Designing a nanobody against a DUF2188 domain

How can a nanobody hold on to a helix and its neighbouring strand and loops, where charged, polar and hydrophobic side chains lie close together? Covering nonpolar surface is favorable, but polar groups that lose their water need new partners. The target is a DUF2188 domain-containing protein from Verrucomicrobiota. All structures and outcomes here come from computation, and none has been checked by experiment.

Target sequence: MTTLIEIRPHRGGWQCYEGKGVAPYFIEADAKGSAIDYATNRMKGRTGEIRVYDAAGAIERTIAFDGCR

Starting nanobody: QVQLQESGGGLVQAGGSLRLSCAASGRTSSILIMGWFRQAPGKEREFVAAIRWLSGSTKYVDSVKGRFTISRDNSKNTVYLEMNSLKPEDTAVYYCGANVNFTPFNDRPENYDYWGQGTQVTVSS

Predicted structure:
Amino acid sequence: MTTLIEIRPHRGGWQCYEGKGVAPYFIEADAKGSAIDYATNRMKGRTGEIRVYDAAGAIERTIAFDGCR
Amino acid sequence: QVQLQESGGGLVQAGGSLRLSCAASGRTSSILIMGWFRQAPGKEREFVAAIRWLSGSTKYVDSVKGRFTISRDNSKNTVYLEMNSLKPEDTAVYYCGANVNFTPFNDRPENYDYWGQGTQVTVSS
């Protein structure tokens, strides 16, 4: 099973999306860094990736996980 | 288990520069945040700077902004603190900390799970 977490800018903050029903939202001063750390912590022991998007909707960064982290 | 080893401290004249290093070993893949704190005699441990390992975002205490720079070298599992324009008030033992559990708060010592032994920085006038 592979897990995809998408991180997108939204209304001045950053929103994580993981399949249906999971969508934490970060609006503090380091919202992007917090979102990436949340997703990274959630990816512990899992296979998949985190995709970080820019304001234009393009992928800015992909962080891959092979289940060994 | 993460082990942290600071180096690079010493005695320097006011206005001088030093570069501190903190090398991480053990289960380093779990590290989310690396931070520098300092403690002067008779004072509590104070936040200096932090870097989120994956995003690279940084935070500094106001008194060091523009003078200190935190950076990382992922290939060496090492974080650095470049200290310029040093003042006698910067004299302290500097500690490296690592956080391995999610937190939005990177400037609180209670959120750091592992600590080094410290390295002394002394700035003479």

Numbering is sequential along each chain, not by an antibody scheme. Each step mutates the baseline, the best design so far, and is compared with it. Mutated residues always belong to the binder.

Step 1. Leu32 in CDR1 rests against target Thr40 and Asn41. Leu54 in CDR2 touches target Thr40 and makes a backbone hydrogen bond to Arg61. What follows from Leu32 to Met with Leu54 to Thr? Result: Predicted binding is essentially unchanged, and the baseline stays. Met32 meets target Asp37 and Asn41, while Thr54 keeps the backbone bond and, like binder Ser55, touches target Ile36. The new contacts seem to offset the old.

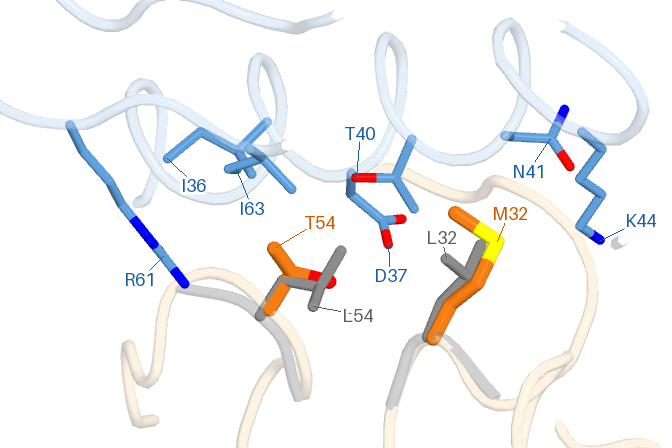
Leu32 to Met and Leu54 to Thr near target Ile36, Thr40, Asn41 and Arg61, with old side chains gray, new ones orange and target residues blue. Each close-up shows one of several predicted models, with close polar atoms joined by dashes; only those that persist from model to model count as bonds in the text.

Step 2. Ile33 in CDR1 grazes target Asp37, and Asn106 in CDR3 has no steady contact. How do Ile33 to Lys and Asn106 to Phe fare? Result: Predicted affinity increases, and both are carried forward. Lys33 forms a salt bridge with target Asp37, Phe106 brushes target Asp30, and binder Asn101 gains a hydrogen bond to target Lys44. Charge pairing is a plausible cause, though neither mutation is tested alone.

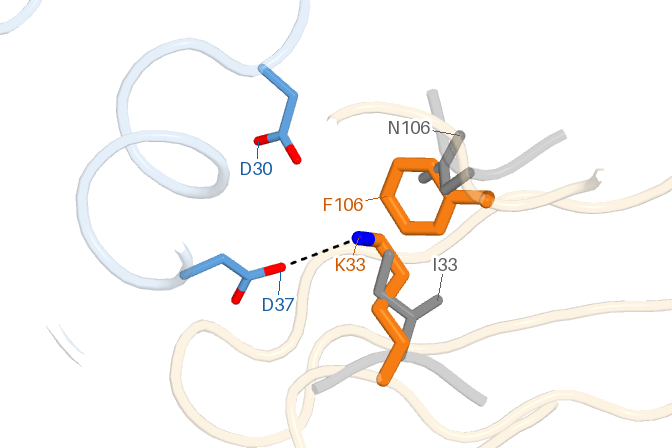
Ile33 to Lys and Asn106 to Phe, with target Asp30 and Asp37.

Step 3. Phe102 in CDR3 lies against target Phe26, Ser34, Asp37, Tyr38 and Asn41. What does Phe102 to Ser do? Result: The variant is predicted to bind far worse and is dropped. No reliable binding arrangement emerges, probably because serine is too small and polar to cover this partly aromatic patch.

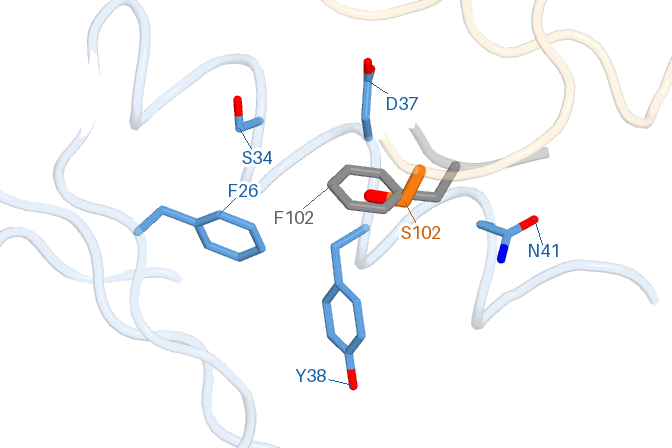
Phe102 to Ser, with target Phe26, Ser34, Asp37, Tyr38 and Asn41.

Step 4. Arg52 in CDR2 forms salt bridges with target Asp30 and Asp37, hydrogen-bonds to Ser34 and packs against Gly33 and Asp37. What is the effect of Arg52 to Leu? Result: Predicted affinity decreases sharply, so arginine stays. The variant's placement is uncertain. Leucine offers neither charge nor hydrogen bonds, which likely leaves the aspartates poorly partnered.

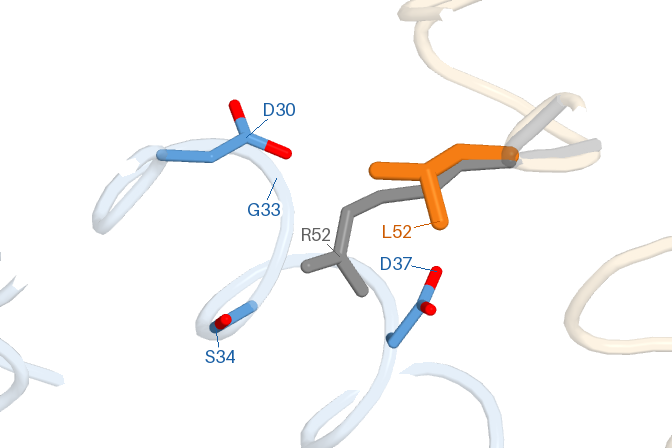
Arg52 to Leu, laid onto the earlier design's pose, with target Asp30, Gly33, Ser34 and Asp37.

Step 5. With Arg52 still linking target Asp30 and Asp37, how does Arg52 to Tyr compare? Result: Predicted binding is greatly reduced, and the baseline stands. Again there is no dependable pose. A neutral hydroxyl is apparently a poor substitute for arginine's broad, positively charged tip.

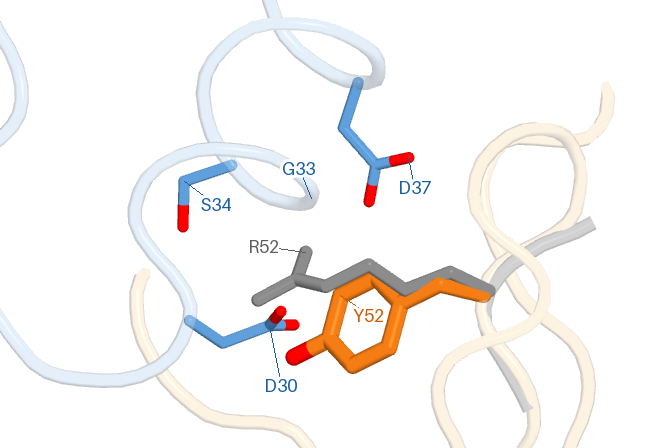
Arg52 to Tyr, laid onto the earlier design's pose, with target Asp30, Ser34 and Asp37.

Step 6. Ser29 in CDR1 touches target Arg69. Leu54 now contacts target Ile36 and Thr40 and retains its backbone bond to Arg61. What comes of Ser29 to Tyr with Leu54 to Val? Result: The pair is predicted to be helpful and joins the baseline. Both positions keep their partners. Binder Ser30 gains a backbone hydrogen bond to target Lys44 as Asn101 loses its bond there, and binder Ser55 meets target Ile36. Tyrosine may offer the arginine a broader surface, or valine may fit more neatly.

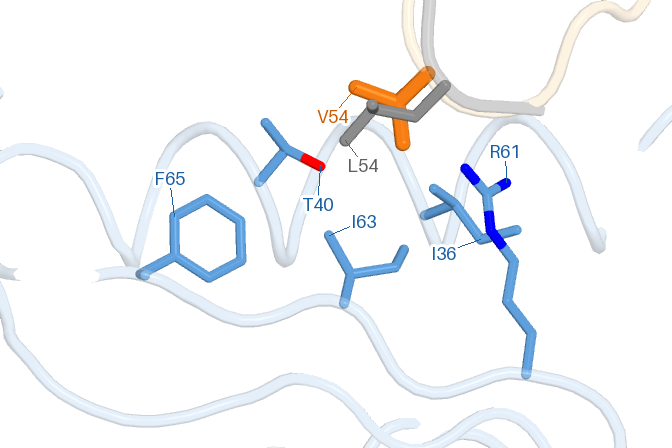
Leu54 to Val, with target Ile36, Thr40, Arg61 and Ile63.

Step 7. Tyr29 lies against target Arg69, and Val54 against target Ile36 and Thr40. What happens with Tyr29 to Ser and Val54 to Thr? Result: Predicted affinity decreases, and neither is kept. Ser29 only skims Arg69. Thr54 holds on to Ile36 and Arg61, reaches target Ile63 and hydrogen-bonds to Thr40. Since threonine appears tolerated in step 1, losing the tyrosine is the likelier cost, though this is not isolated.

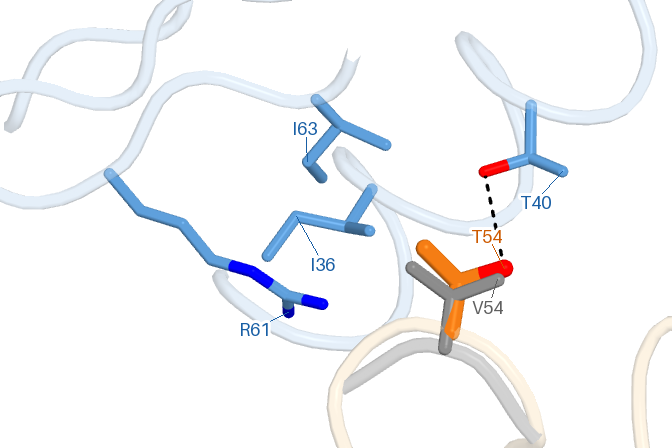
Val54 to Thr, with target Ile36, Thr40, Arg61 and Ile63.

Step 8. Leu32 covers target Thr40 and Asn41, while Phe106 lightly touches target Asp30. How does the design respond to Leu32 to Ser with Phe106 to Arg? Result: This combination is predicted to be very harmful and is discarded. It yields no trustworthy pose. Serine may leave a gap against the helix, but the new arginine could also be responsible.

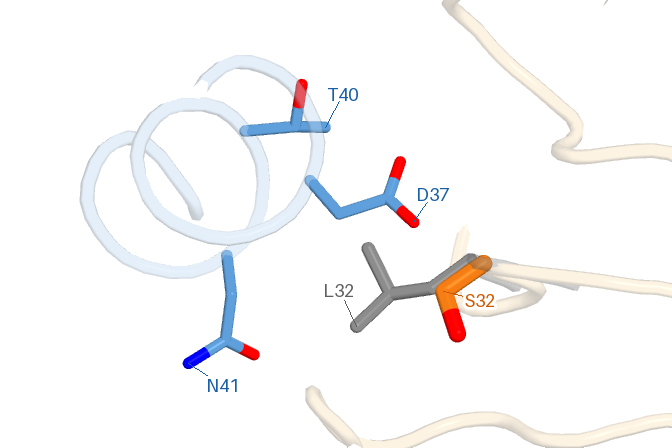
Leu32 to Ser, with target Asp37, Thr40 and Asn41.

Step 9. Binder Ser30 makes a backbone hydrogen bond to target Lys44, and Phe102 contacts target Phe26, Asp37, Tyr38 and Asn41. What do Ser30 to Tyr and Phe102 to Tyr bring? Result: Predicted binding is reduced, so the baseline holds. Tyr30 leans on target Lys44 and hydrogen-bonds to the backbone of Gly45 and Arg69. Tyr102 adds a backbone bond to Asn41 but loses Phe26. That lost aromatic contact may matter, although either mutation could be the cause.

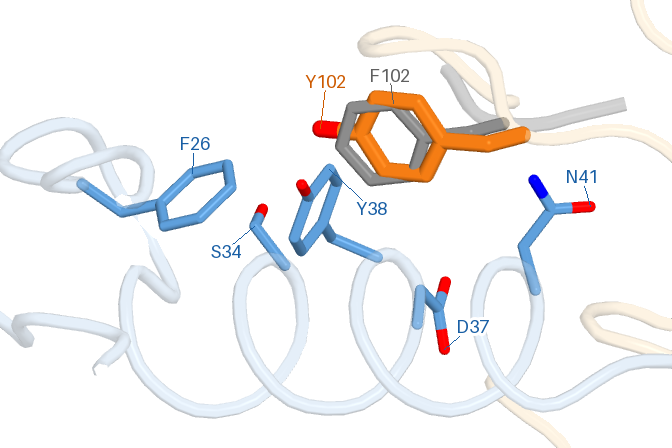
Phe102 to Tyr, with target Phe26, Asp37, Tyr38 and Asn41.

Step 10. Arg52 still pairs with target Asp30 and Asp37. How does Arg52 to Tyr fare in a baseline that now carries Tyr29 and Val54? Result: It is again predicted to bind far worse and is set aside. This time a pose is available: Tyr52 rests on target Asp30, Gly33 and Asp37, and binder Lys59 touches Asp30. The arginine's salt bridges and its bond to Ser34 are gone, suggesting that filling the space is not enough.

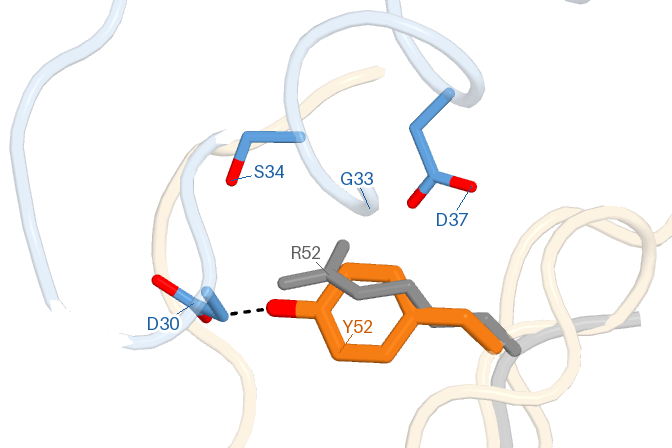
Arg52 to Tyr, with target Asp30, Gly33, Ser34 and Asp37.

Step 11. At the same site, where Arg52 engages target Asp30, Ser34 and Asp37, what does Arg52 to His do? Result: Predicted affinity decreases steeply, and arginine remains. The variant cannot be placed with confidence. Histidine is shorter and mostly uncharged at neutral pH, so it probably cannot serve both aspartates.

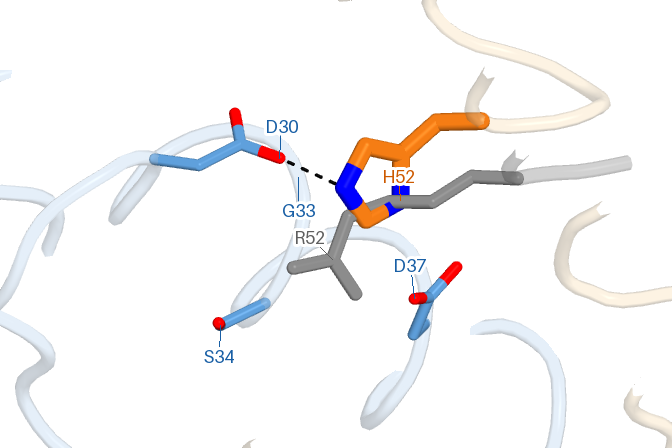
Arg52 to His, with target Asp30, Gly33, Ser34 and Asp37.

Step 12. Trp53 in CDR2 makes no lasting contact with the target. What is expected of Trp53 to Leu? Result: Predicted binding is improved, and Leu53 enters the baseline. It makes no steady contact either, and binder Lys33 loses its salt bridge to target Asp37. The contacts do not explain the gain.

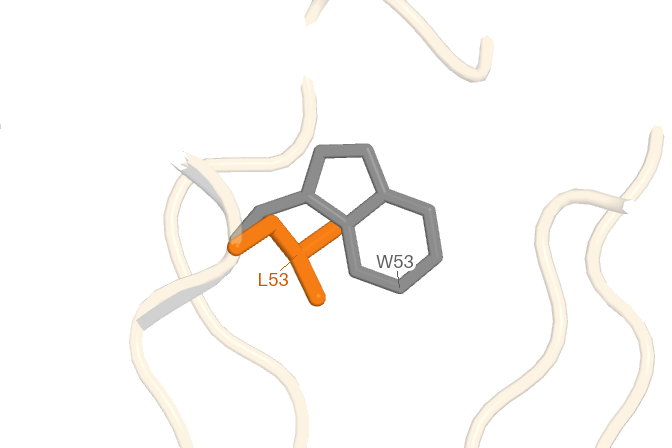
Trp53 to Leu, with no target residue close enough to be drawn.

Step 13. Phe102 spans target Phe26, Ser34, Asp37, Tyr38 and Asn41. What follows from Phe102 to Leu? Result: The mutation is predicted to be harmful and is not kept. Leu102 retains only Asp37 and Tyr38. Binder Lys33 regains its salt bridge, while Phe106 leaves target Asp30. Leucine is hydrophobic but seems to lack the ring's breadth.

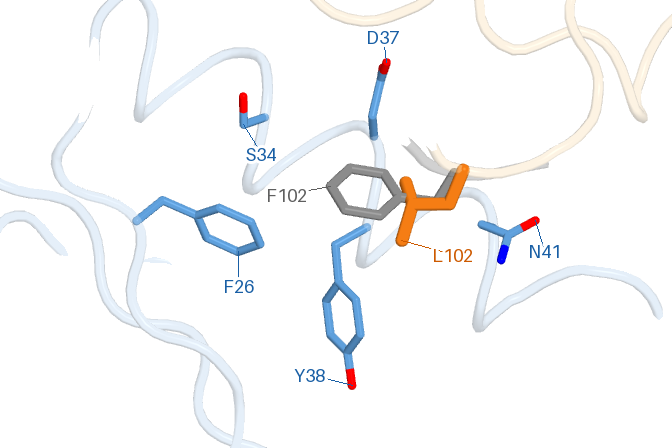
Phe102 to Leu, with target Phe26, Ser34, Asp37, Tyr38 and Asn41.

Step 14. Ser30 bonds through its backbone to target Lys44, and Pro104 in CDR3 grazes target Ser34. How do Ser30 to Asp and Pro104 to Phe compare? Result: The pair is predicted to be harmless but no real advance, so the baseline stays. Asp30 of the binder keeps the backbone bond and packs against Lys44 without a salt bridge. Phe104 settles against Ser34. Extra contact at these edges appears to add little.

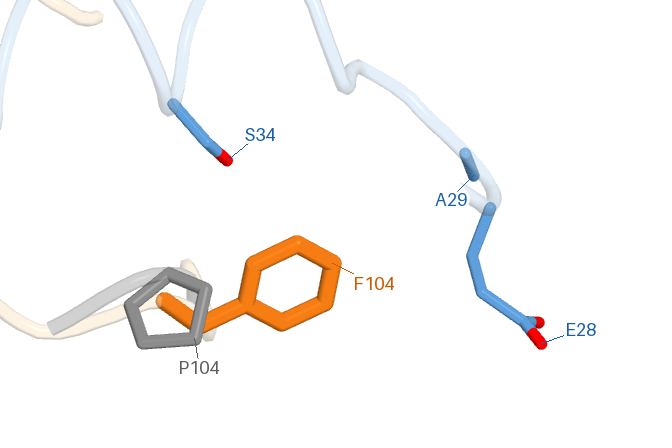
Pro104 to Phe, with target Glu28, Ala29 and Ser34.

Step 15. Leu32 sits on target Thr40 and Asn41, and Arg52 bridges target Asp30 and Asp37. What comes of Leu32 to Tyr with Arg52 to Gly? Result: Predicted binding is severely reduced, and both are discarded. No convincing pose is found. Judging from earlier steps, removing the arginine could explain this alone, leaving the effect of Tyr32 unknown.

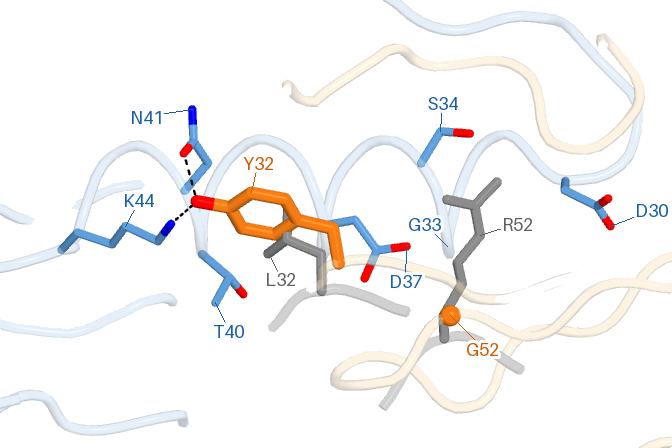
Leu32 to Tyr and Arg52 to Gly, with target Asp30, Asp37, Thr40 and Asn41.

Step 16. Tyr29 contacts target Arg69, and Phe102 covers target Phe26, Ser34, Asp37, Tyr38 and Asn41. What is the effect of Tyr29 to Ser with Phe102 to Met? Result: The variant is predicted to bind much worse, and the baseline stands. Ser29 leaves Arg69 and just brushes target Lys44. Met102 keeps the ring's partners except Asn41. Replacing flat rings with a small side chain and a flexible one may loosen both sites, but their shares cannot be separated.

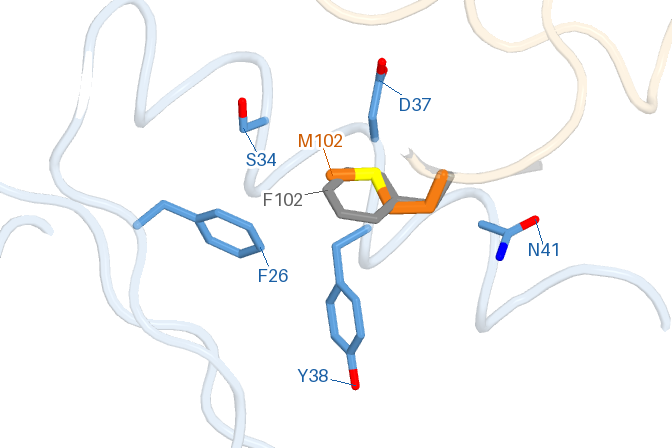
Phe102 to Met, with target Phe26, Ser34, Asp37, Tyr38 and Asn41.

The best design is the baseline from step 12, carrying Ser29 to Tyr, Ile33 to Lys, Trp53 to Leu, Leu54 to Val and Asn106 to Phe. It is predicted to bind far better than the start, and its interface is modelled with confidence.

Final nanobody: QVQLQESGGGLVQAGGSLRLSCAASGRTYSILKMGWFRQAPGKEREFVAAIRLVSGSTKYVDSVKGRFTISRDNSKNTVYLEMNSLKPEDTAVYYCGANVNFTPFFDRPENYDYWGQGTQVTVSS

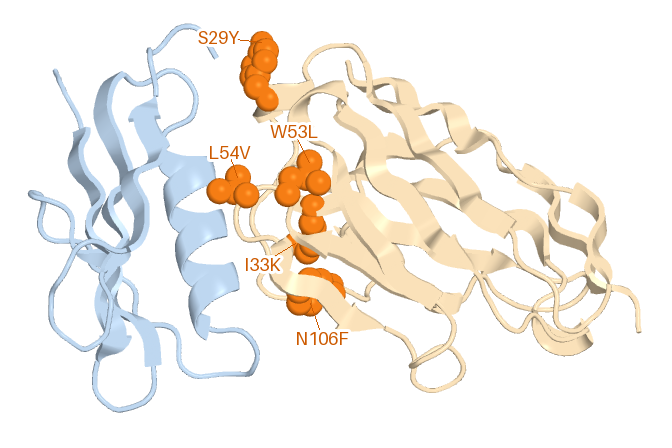
The final complex, with the target pale blue, the binder pale orange and side chains that differ from the start as orange spheres.

What does this target want from a binder? Above all, the predictions favor a long, positively charged arginine at binder position 52, reaching target Asp30 and Asp37, and a broad, nonpolar phenylalanine at 102, against target Phe26 and Tyr38. Every design that replaces either has lower predicted affinity.

On evidence from paired mutations, they also favor tyrosine at 29 against target Arg69, leucine or methionine at 32 beside Asn41, and a compact valine at 54 against Ile36 and Thr40. Backbone hydrogen bonds from binder Ser30 and Val100 to target Lys44, and from Val54 to Arg61, support the interface, while binder Ser57 and Phe106 engage target Asp30. Lys33 is retained, though its salt bridge comes and goes, and leucine is preferred to tryptophan at 53 for unclear reasons. The predictions argue against neutral residues at 52, against small or nonaromatic ones at 102, and against assuming that an added contact makes a better design.